Shaping a nanobody against a pyridoxamine 5'-phosphate oxidase domain protein

An arginine reaches out from a strand of the target, a pyridoxamine 5'-phosphate oxidase N-terminal domain-containing protein. It shares the binding site with acidic side chains, other arginines, a valine and a loop proline, all facing a 118-residue nanobody. The complexes described here are modeled, and every binding outcome is a prediction rather than a measurement.

Target sequence: MKHDELLQFLRRYRLAVQASVTPDGAPQAAVVGFAVSDELEIVFDTVESTRKYGNLRADPRVALVVGWDDAITAQIEGVADFPTGSELEHIRACYFTAYPDGRDRLAWPGITHVRVRPAWIRYSDFTQDPPHIEELTL

Starting nanobody: EVKLVESGGGLVQPGGSLRLSCAASGFTSGIVMNGWYRQTPGKQRDLVADIFSDGSTNYGDSVKGRFTISRDNTKNTVYLQMNSLKPEDTAVYYCAAFALDPRLQMYWGQGTQVTVSS

Predicted structure:
Amino acid sequence: MKHDELLQFLRRYRLAVQASVTPDGAPQAAVVGFAVSDELEIVFDTVESTRKYGNLRADPRVALVVGWDDAITAQIEGVADFPTGSELEHIRACYFTAYPDGRDRLAWPGITHVRVRPAWIRYSDFTQDPPHIEELTL
Amino acid sequence: EVKLVESGGGLVQPGGSLRLSCAASGFTSGIVMNGWYRQTPGKQRDLVADIFSDGSTNYGDSVKGRFTISRDNTKNTVYLQMNSLKPEDTAVYYCAAFALDPRLQMYWGQGTQVTVSS
């Protein structure tokens, strides 16, 4: 049930902080609106002209933080990819479930969808004593 | 001791083909993703193609239908078949790997030059 509990937690949120690296290795972070698939893949939209998109195209390593208000947080590390064709249709459907207005943004110049494929996730619940910590390697 | 070594670059006429190879050694455990990136002077490195451990692939828009990435797991070698080459494909091509062990790291090769010119 660990995957179902994690998925349930992530789906309570619509925002994540995502981090990427410049070609020189400098960290950069931004808030993104995200959705999560049943397979724990994270999807967000962005515009191709943003720094985050350029960074992920040059170095696909990405980290995310979800949840920070209630002493429960998830840290996600993995790689970005840029699906096309039917795979793009699938990740868009996932994204539009969380963000129906994202359909209107399809008309924006340079709009794109990014998928994060997690390699490692840590779930931390500090409301318990001792804290409940779980890690998944995918 | 982790090494990625590219080969197969060179000079080719427009419309021609090249096959790049990337031999990996020194990895102790699973490679999650292999990729090919390219860089022209004054520009940021950009994705050409990648292949994940589950076999899924992605391609840059300018190379779709012309380039094919593949992997031979028995030789730890990744290939980029480049067909219908254009002058705009001229760049240094880098192979890359993302591995879980030891610490979710990206590794880069030294680069191989591809020049498409008449």
């Amino acid at each position: 049930m660990k995957h179902d509990e994690l998925l349930q937690f992530l789906r309570r949120y619509r925002l994540a902080v995502q981090a990427s690296v410049t070609p020189d290795g400098a960290p950069q972070a931004a808030v993104v609106g995200f959705a999560v698939s049943d397979e724990l893949e994270i999807v967000f939209d962005t515009v191709e002209s943003t720094r985050k998109y350029g960074n992920l195209r040059a170095d696909p390593r990405v980290a995310l933080v979800v949840g920070w208000d209630d002493a429960i947080t998830a840290q996600i590390e993995g790689v970005a990819d840029f699906p096309t064709g039917s795979e793009l249709e699938h990740i868009r459907a996932c994204y539009f479930t969380a963000y129906p207005d994202g359909r209107d943004r399809l008309a924006w110049p340079g709009i794109t969808h990014v998928r994060v494929r997690p390699a490692w996730i840590r779930y931390s619940d500090f409301t318990q004593d001792p804290p409940h910590i779980e890690e998944l390697t995918l | 001791e982790v090494k990625l070594v590219e080969s197969g670059g060179g000079l080719v006429q427009p419309g021609g083909s090249l096959r790049l190879s990337c031999a990996a050694s020194g990895f102790t455990s699973g490679i999650v993703m292999n990729g090919w990136y390219r860089q022209t002077p004054g520009k940021q490195r950009d994705l050409v193609a990648d292949i994940f451990s589950d076999g899924s692939t992605n391609y840059g828009d300018s190379v779709k239908g012309r380039f094919t990435i593949s992997r031979d797991n028995t030789k730890n070698t990744v290939y980029l078949q480049m067909n219908s080459l254009k002058p705009e494909d001229t760049a240094v091509y880098y192979c890359a790997a993302f591995a879980l062990d030891p610490r979710l790291q990206m590794y880069w090769g030294q680069g191989t030059q591809v020049t498409v010119s008449s």

Numbering runs sequentially along each chain, with no antibody scheme. Replacements are always in the binder, and each mutant is compared with the baseline, the best design so far.

1. Binder V32 has no steady partner, F98 rests on target R61 and V79, and M106 on target P60 and R61. Would one expect V32L+F98I+M106L to bind less well than the start? Result: No, far better binding is predicted, and this becomes the baseline. L32 grazes target V79, I98 sits against it, and L106 meets target D59 and R61. Binder L104 gains a backbone hydrogen bond to target R61 and contact with G78. Better nonpolar fit may outweigh a new like-charge approach between binder D61 and target E48, though no single replacement can be credited.

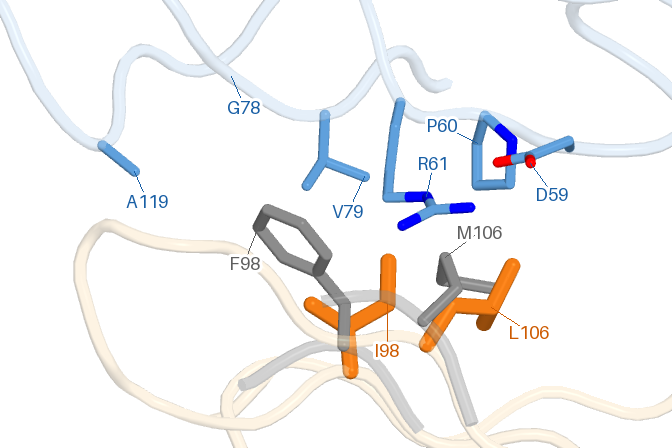
F98I+M106L near target D59, P60, R61 and V79, with old side chains gray, new ones orange and target residues blue. Dashes in these pictures mark polar contacts in a single prediction; the text counts only contacts that most of the models share.

2. Binder P102, in CDR3, brushes target E77, W120 and T137. Does P102N improve binding? Result: Yes, predicted binding goes up, and N102 is kept. It only skims target E77 and W120, so the contacts do not explain the gain.

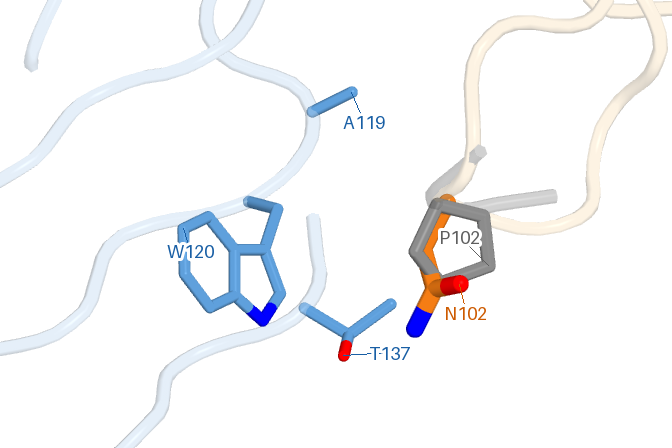
P102N beside target A119, W120 and T137.

3. Binder D54, in CDR2, forms a salt bridge with target R117, while binder R103 has no lasting contact. Does D54N+R103S strengthen or weaken the complex? Result: It greatly weakens the modeled complex, and the baseline stands. No reliable pose emerges. Losing the charge opposite the arginine is a plausible cause, but R103S may contribute.

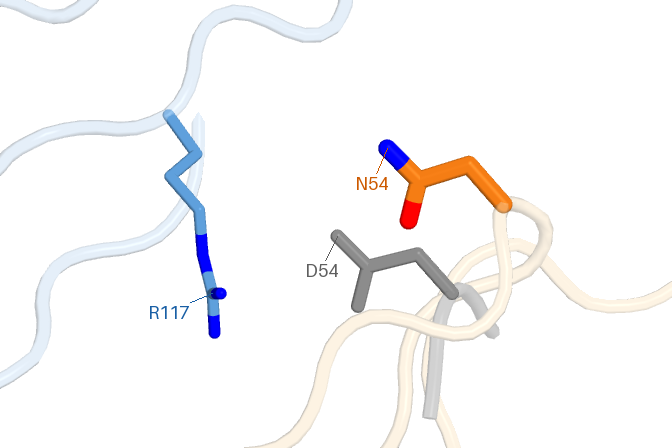
D54N opposite target R117.

4. Binder L104 makes a backbone hydrogen bond to target R61 and lies against R61, E77, G78 and A119. Binder L106 touches target D59 and R61. Does L104I+L106M leave binding unchanged? Result: No, computed binding goes down, and both leucines stay. I104 keeps its neighbors but loses the hydrogen bond, and M106 trades target D59 for P60. Binder L47 also loses its backbone bond to target R57, suggesting that the altered shapes disturb backbone alignment.

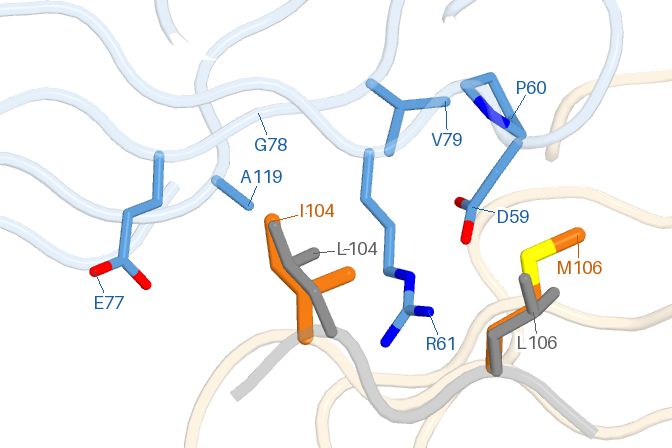
L104I+L106M among target D59, P60, R61, E77 and G78.

5. Binder M33, in CDR1, just reaches target P60, and binder S56 hydrogen-bonds to target R117. What is the verdict on M33W+S56W: tighter, looser or the same? Result: Tighter, by prediction, and both tryptophans join the baseline. W33 covers target P60 and V79, while W56 hydrogen-bonds to target D81 and leans on E87. Binder Y37 gains a bond to the backbone of target R57, and binder I98 adds target P60 and R61, although binder Q44 loses its contacts. The broad rings probably bury more surface, but their separate contributions are unknown.

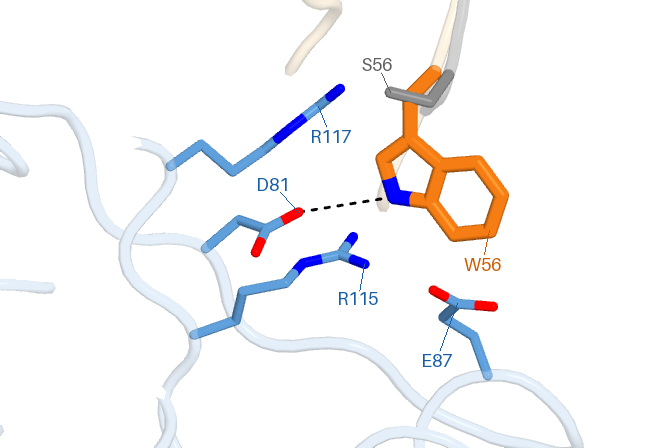
S56W with target D81, E87, R115 and R117.

6. Binder D54 pairs with target R117, and binder L106 lies against target D59 and R61. Would one expect D54E+L106Q to bind less well than the baseline? Result: Yes, much weaker binding is expected, so neither is kept. The mutant cannot be placed with confidence. Glutamate preserves the charge, so its extra length, the polar glutamine, or both may be responsible.

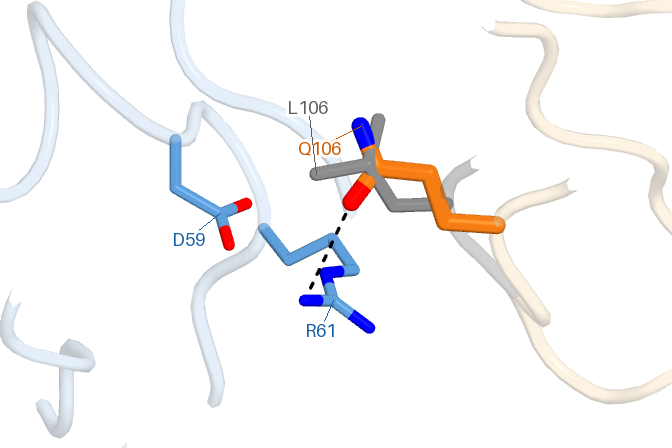
L106Q beside target D59 and R61.

7. Binder F52, in CDR2, spans target V79, D81 and R117. Does F52L make the nanobody bind better? Result: No, it is predicted to bind far worse, and F52 stays. Leucine retains target D81 and R117 but misses V79. Binder N58 gains a bond to the backbone of target F82, but binder Y37 and W56 lose hydrogen bonds and L47 leaves target F82. The flat ring apparently helps seat the wider interface.

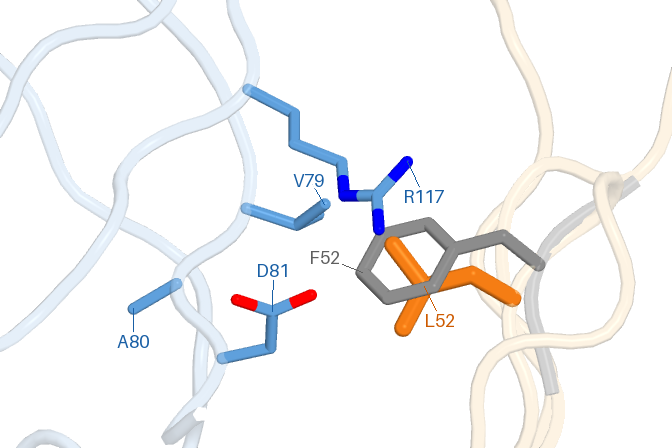
F52L against target V79, D81 and R117.

8. Binder W56 engages target D81 and E87, L100 grazes target A119, and L104 contacts target R61, E77 and G78. Does W56Y+L100I+L104Y strengthen or weaken the complex? Result: It weakens the predicted complex sharply, and the baseline holds. Y56 keeps target E87 but loses the D81 bond, and I100 has no steady partner. Y104 swaps the bond to target R61 for bonds to the V62 and G78 backbones. Binder L47 and I98 each lose some packing, so the new bonds seem insufficient compensation.

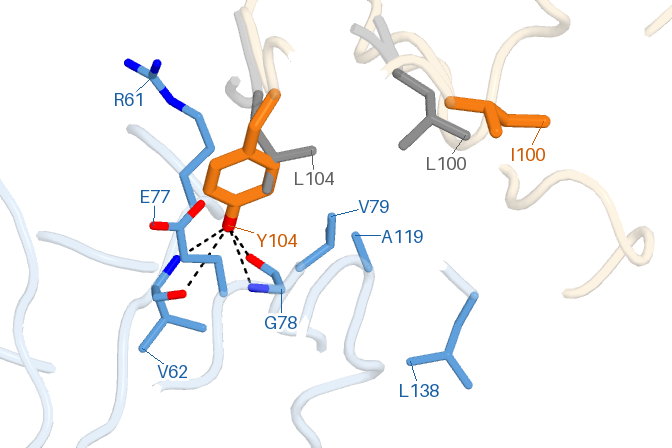
L100I+L104Y near target R61, V62, E77, G78 and A119.

9. Binder W33 covers target P60 and V79, and binder D54 bridges to target R117. Does W33L+D54Y leave binding unchanged? Result: No, modeled binding falls steeply, and the mutant is dropped. There is no trustworthy pose to inspect, but a smaller nonpolar surface and a missing negative charge could each hurt.

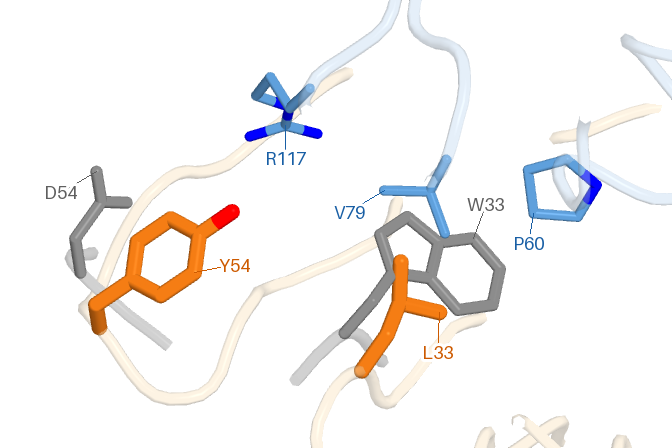
W33L+D54Y with target P60, V79 and R117.

10. Binder L106 rests on target D59 and R61. Is binding with L106T tighter, looser or the same? Result: Far looser in the prediction, so leucine remains. Threonine hydrogen-bonds to both target residues, and binder R45 picks up target A58. However, binder Y37, L47 and I98 lose contacts with target R57, F82 and P60, respectively. Even beside charged residues, leucine's nonpolar shape appears to be worth more than added hydrogen bonds.

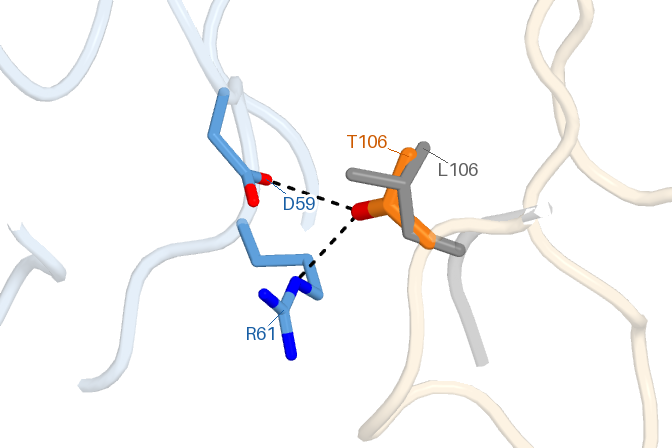
L106T next to target D59 and R61.

11. Binder D50 lightly contacts target D81, while binder N58 presses against that residue and hydrogen-bonds to it. Is D50K+N58V expected to bind less well than the baseline? Result: Yes, far weaker binding is predicted, and the baseline is unchanged. No dependable pose is found. A lysine near an aspartate sounds attractive, but it may crowd the interface, and valine's side chain cannot hydrogen-bond.

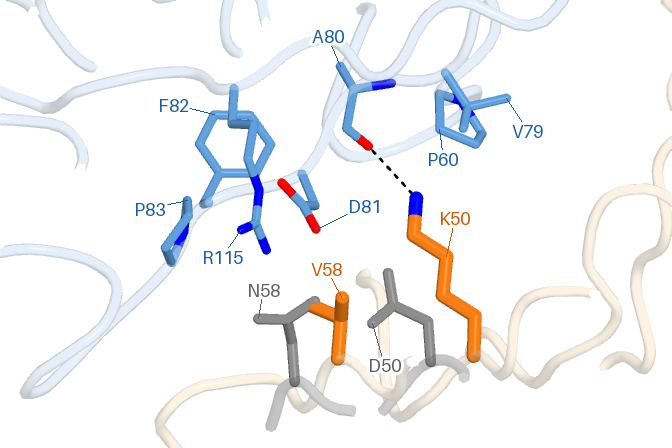
D50K+N58V near target V79, D81, F82 and R115.

12. Binder D50 skims target D81, F52 lies over target V79, D81 and R117, and W56 meets target D81 and E87. Does D50R+F52Y+W56P improve binding? Result: No, computed binding is far worse, and none is carried forward. The pose is uncertain. Charge reversal, an added hydroxyl and proline's backbone constraint could each disrupt CDR2.

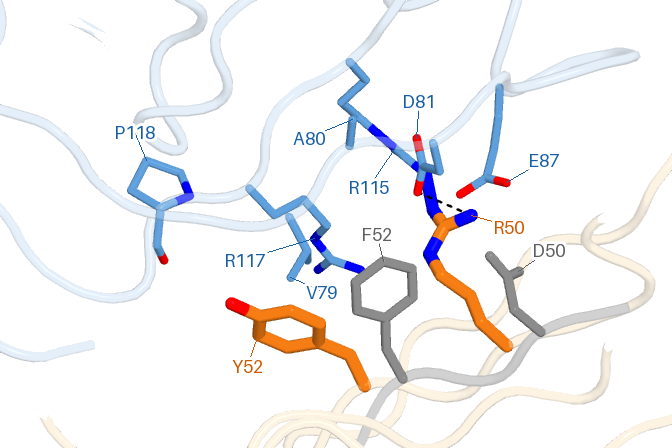
D50R+F52Y among target V79, D81, E87 and R117.

13. Binder F52 sets its ring against target V79, D81 and R117. Does F52Y alone strengthen or weaken the complex? Result: It is predicted to weaken it severely, so phenylalanine stays. One added hydroxyl leaves no convincing pose. Together with F52L, this suggests a spot that needs an aromatic ring but cannot accommodate a polar tip.

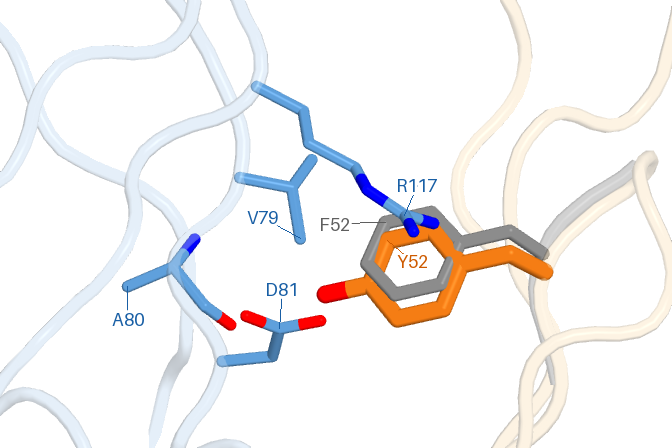
F52Y beside target V79, A80, D81 and R117.

14. Binder D54 pairs with target R117, I98 sits on target P60, R61 and V79, and Q105 brushes target R61. Does D54Q+I98Q+Q105W leave binding unchanged? Result: No, predicted binding drops a long way, and the baseline stands. The model gives no firm placement. The lost charge, a polar group on a nonpolar patch and tryptophan's bulk are all possible causes.

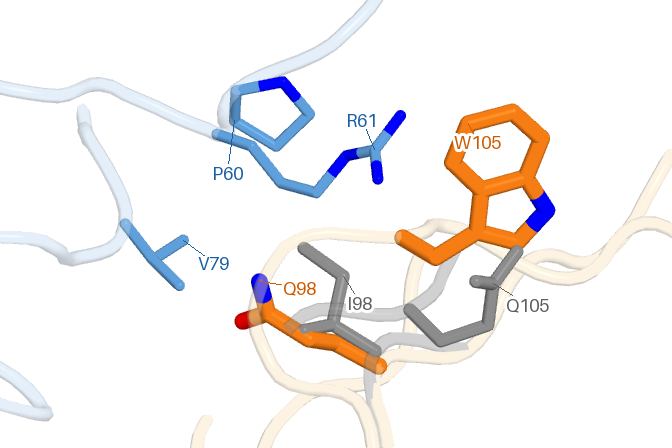
I98Q+Q105W, laid onto the earlier design's pose, near target P60, R61 and V79.

15. Binder W33 contacts target P60 and V79, W56 target D81 and E87, and L104 target R61, E77 and G78. What is the verdict on W33N+W56N+L104Y: tighter, looser or the same? Result: Much looser binding is predicted, and the mutant is set aside. Its pose is unresolved. Two small asparagines probably cannot replace the tryptophans' packing, though Y104 may share the blame.

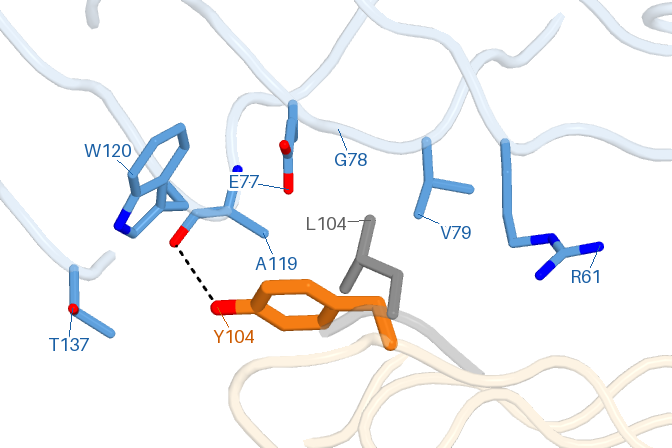
L104Y with target R61, E77, G78 and A119.

The best design overall carries V32L+M33W+S56W+F98I+P102N+M106L. It is predicted to bind far better than the start, with a confidently modeled interface.

Final sequence: EVKLVESGGGLVQPGGSLRLSCAASGFTSGILWNGWYRQTPGKQRDLVADIFSDGWTNYGDSVKGRFTISRDNTKNTVYLQMNSLKPEDTAVYYCAAIALDNRLQLYWGQGTQVTVSS

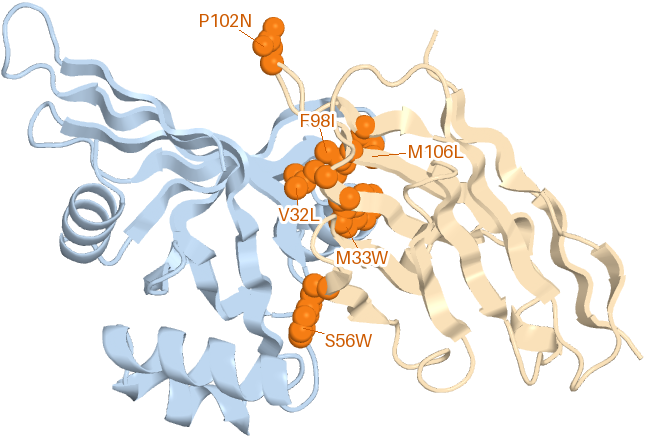
The whole final complex, with the target pale blue, the binder pale orange and side chains that differ from the start as orange spheres.

The predictions favor nonpolar cover over target P60, R61 and V79, supplied by binder L32, W33 and I98. They favor leucines at binder 104 and 106 against target R61, with the backbone bond from 104 intact, and asparagine over proline at 102 for unclear reasons. In CDR2, they favor phenylalanine at 52 over target V79, aspartate at 54 facing target R117, and hydrogen bonds from binder W56 and N58 to target D81. The nanobody's framework adds contacts through Y37, L47 and K64.

The clearest things to avoid are leucine or tyrosine at binder 52 and threonine at 106, each predicted to be very costly alone. Every mutant that replaces binder D54 or puts a positive charge at 50 also fares far worse in the models, though always alongside other replacements.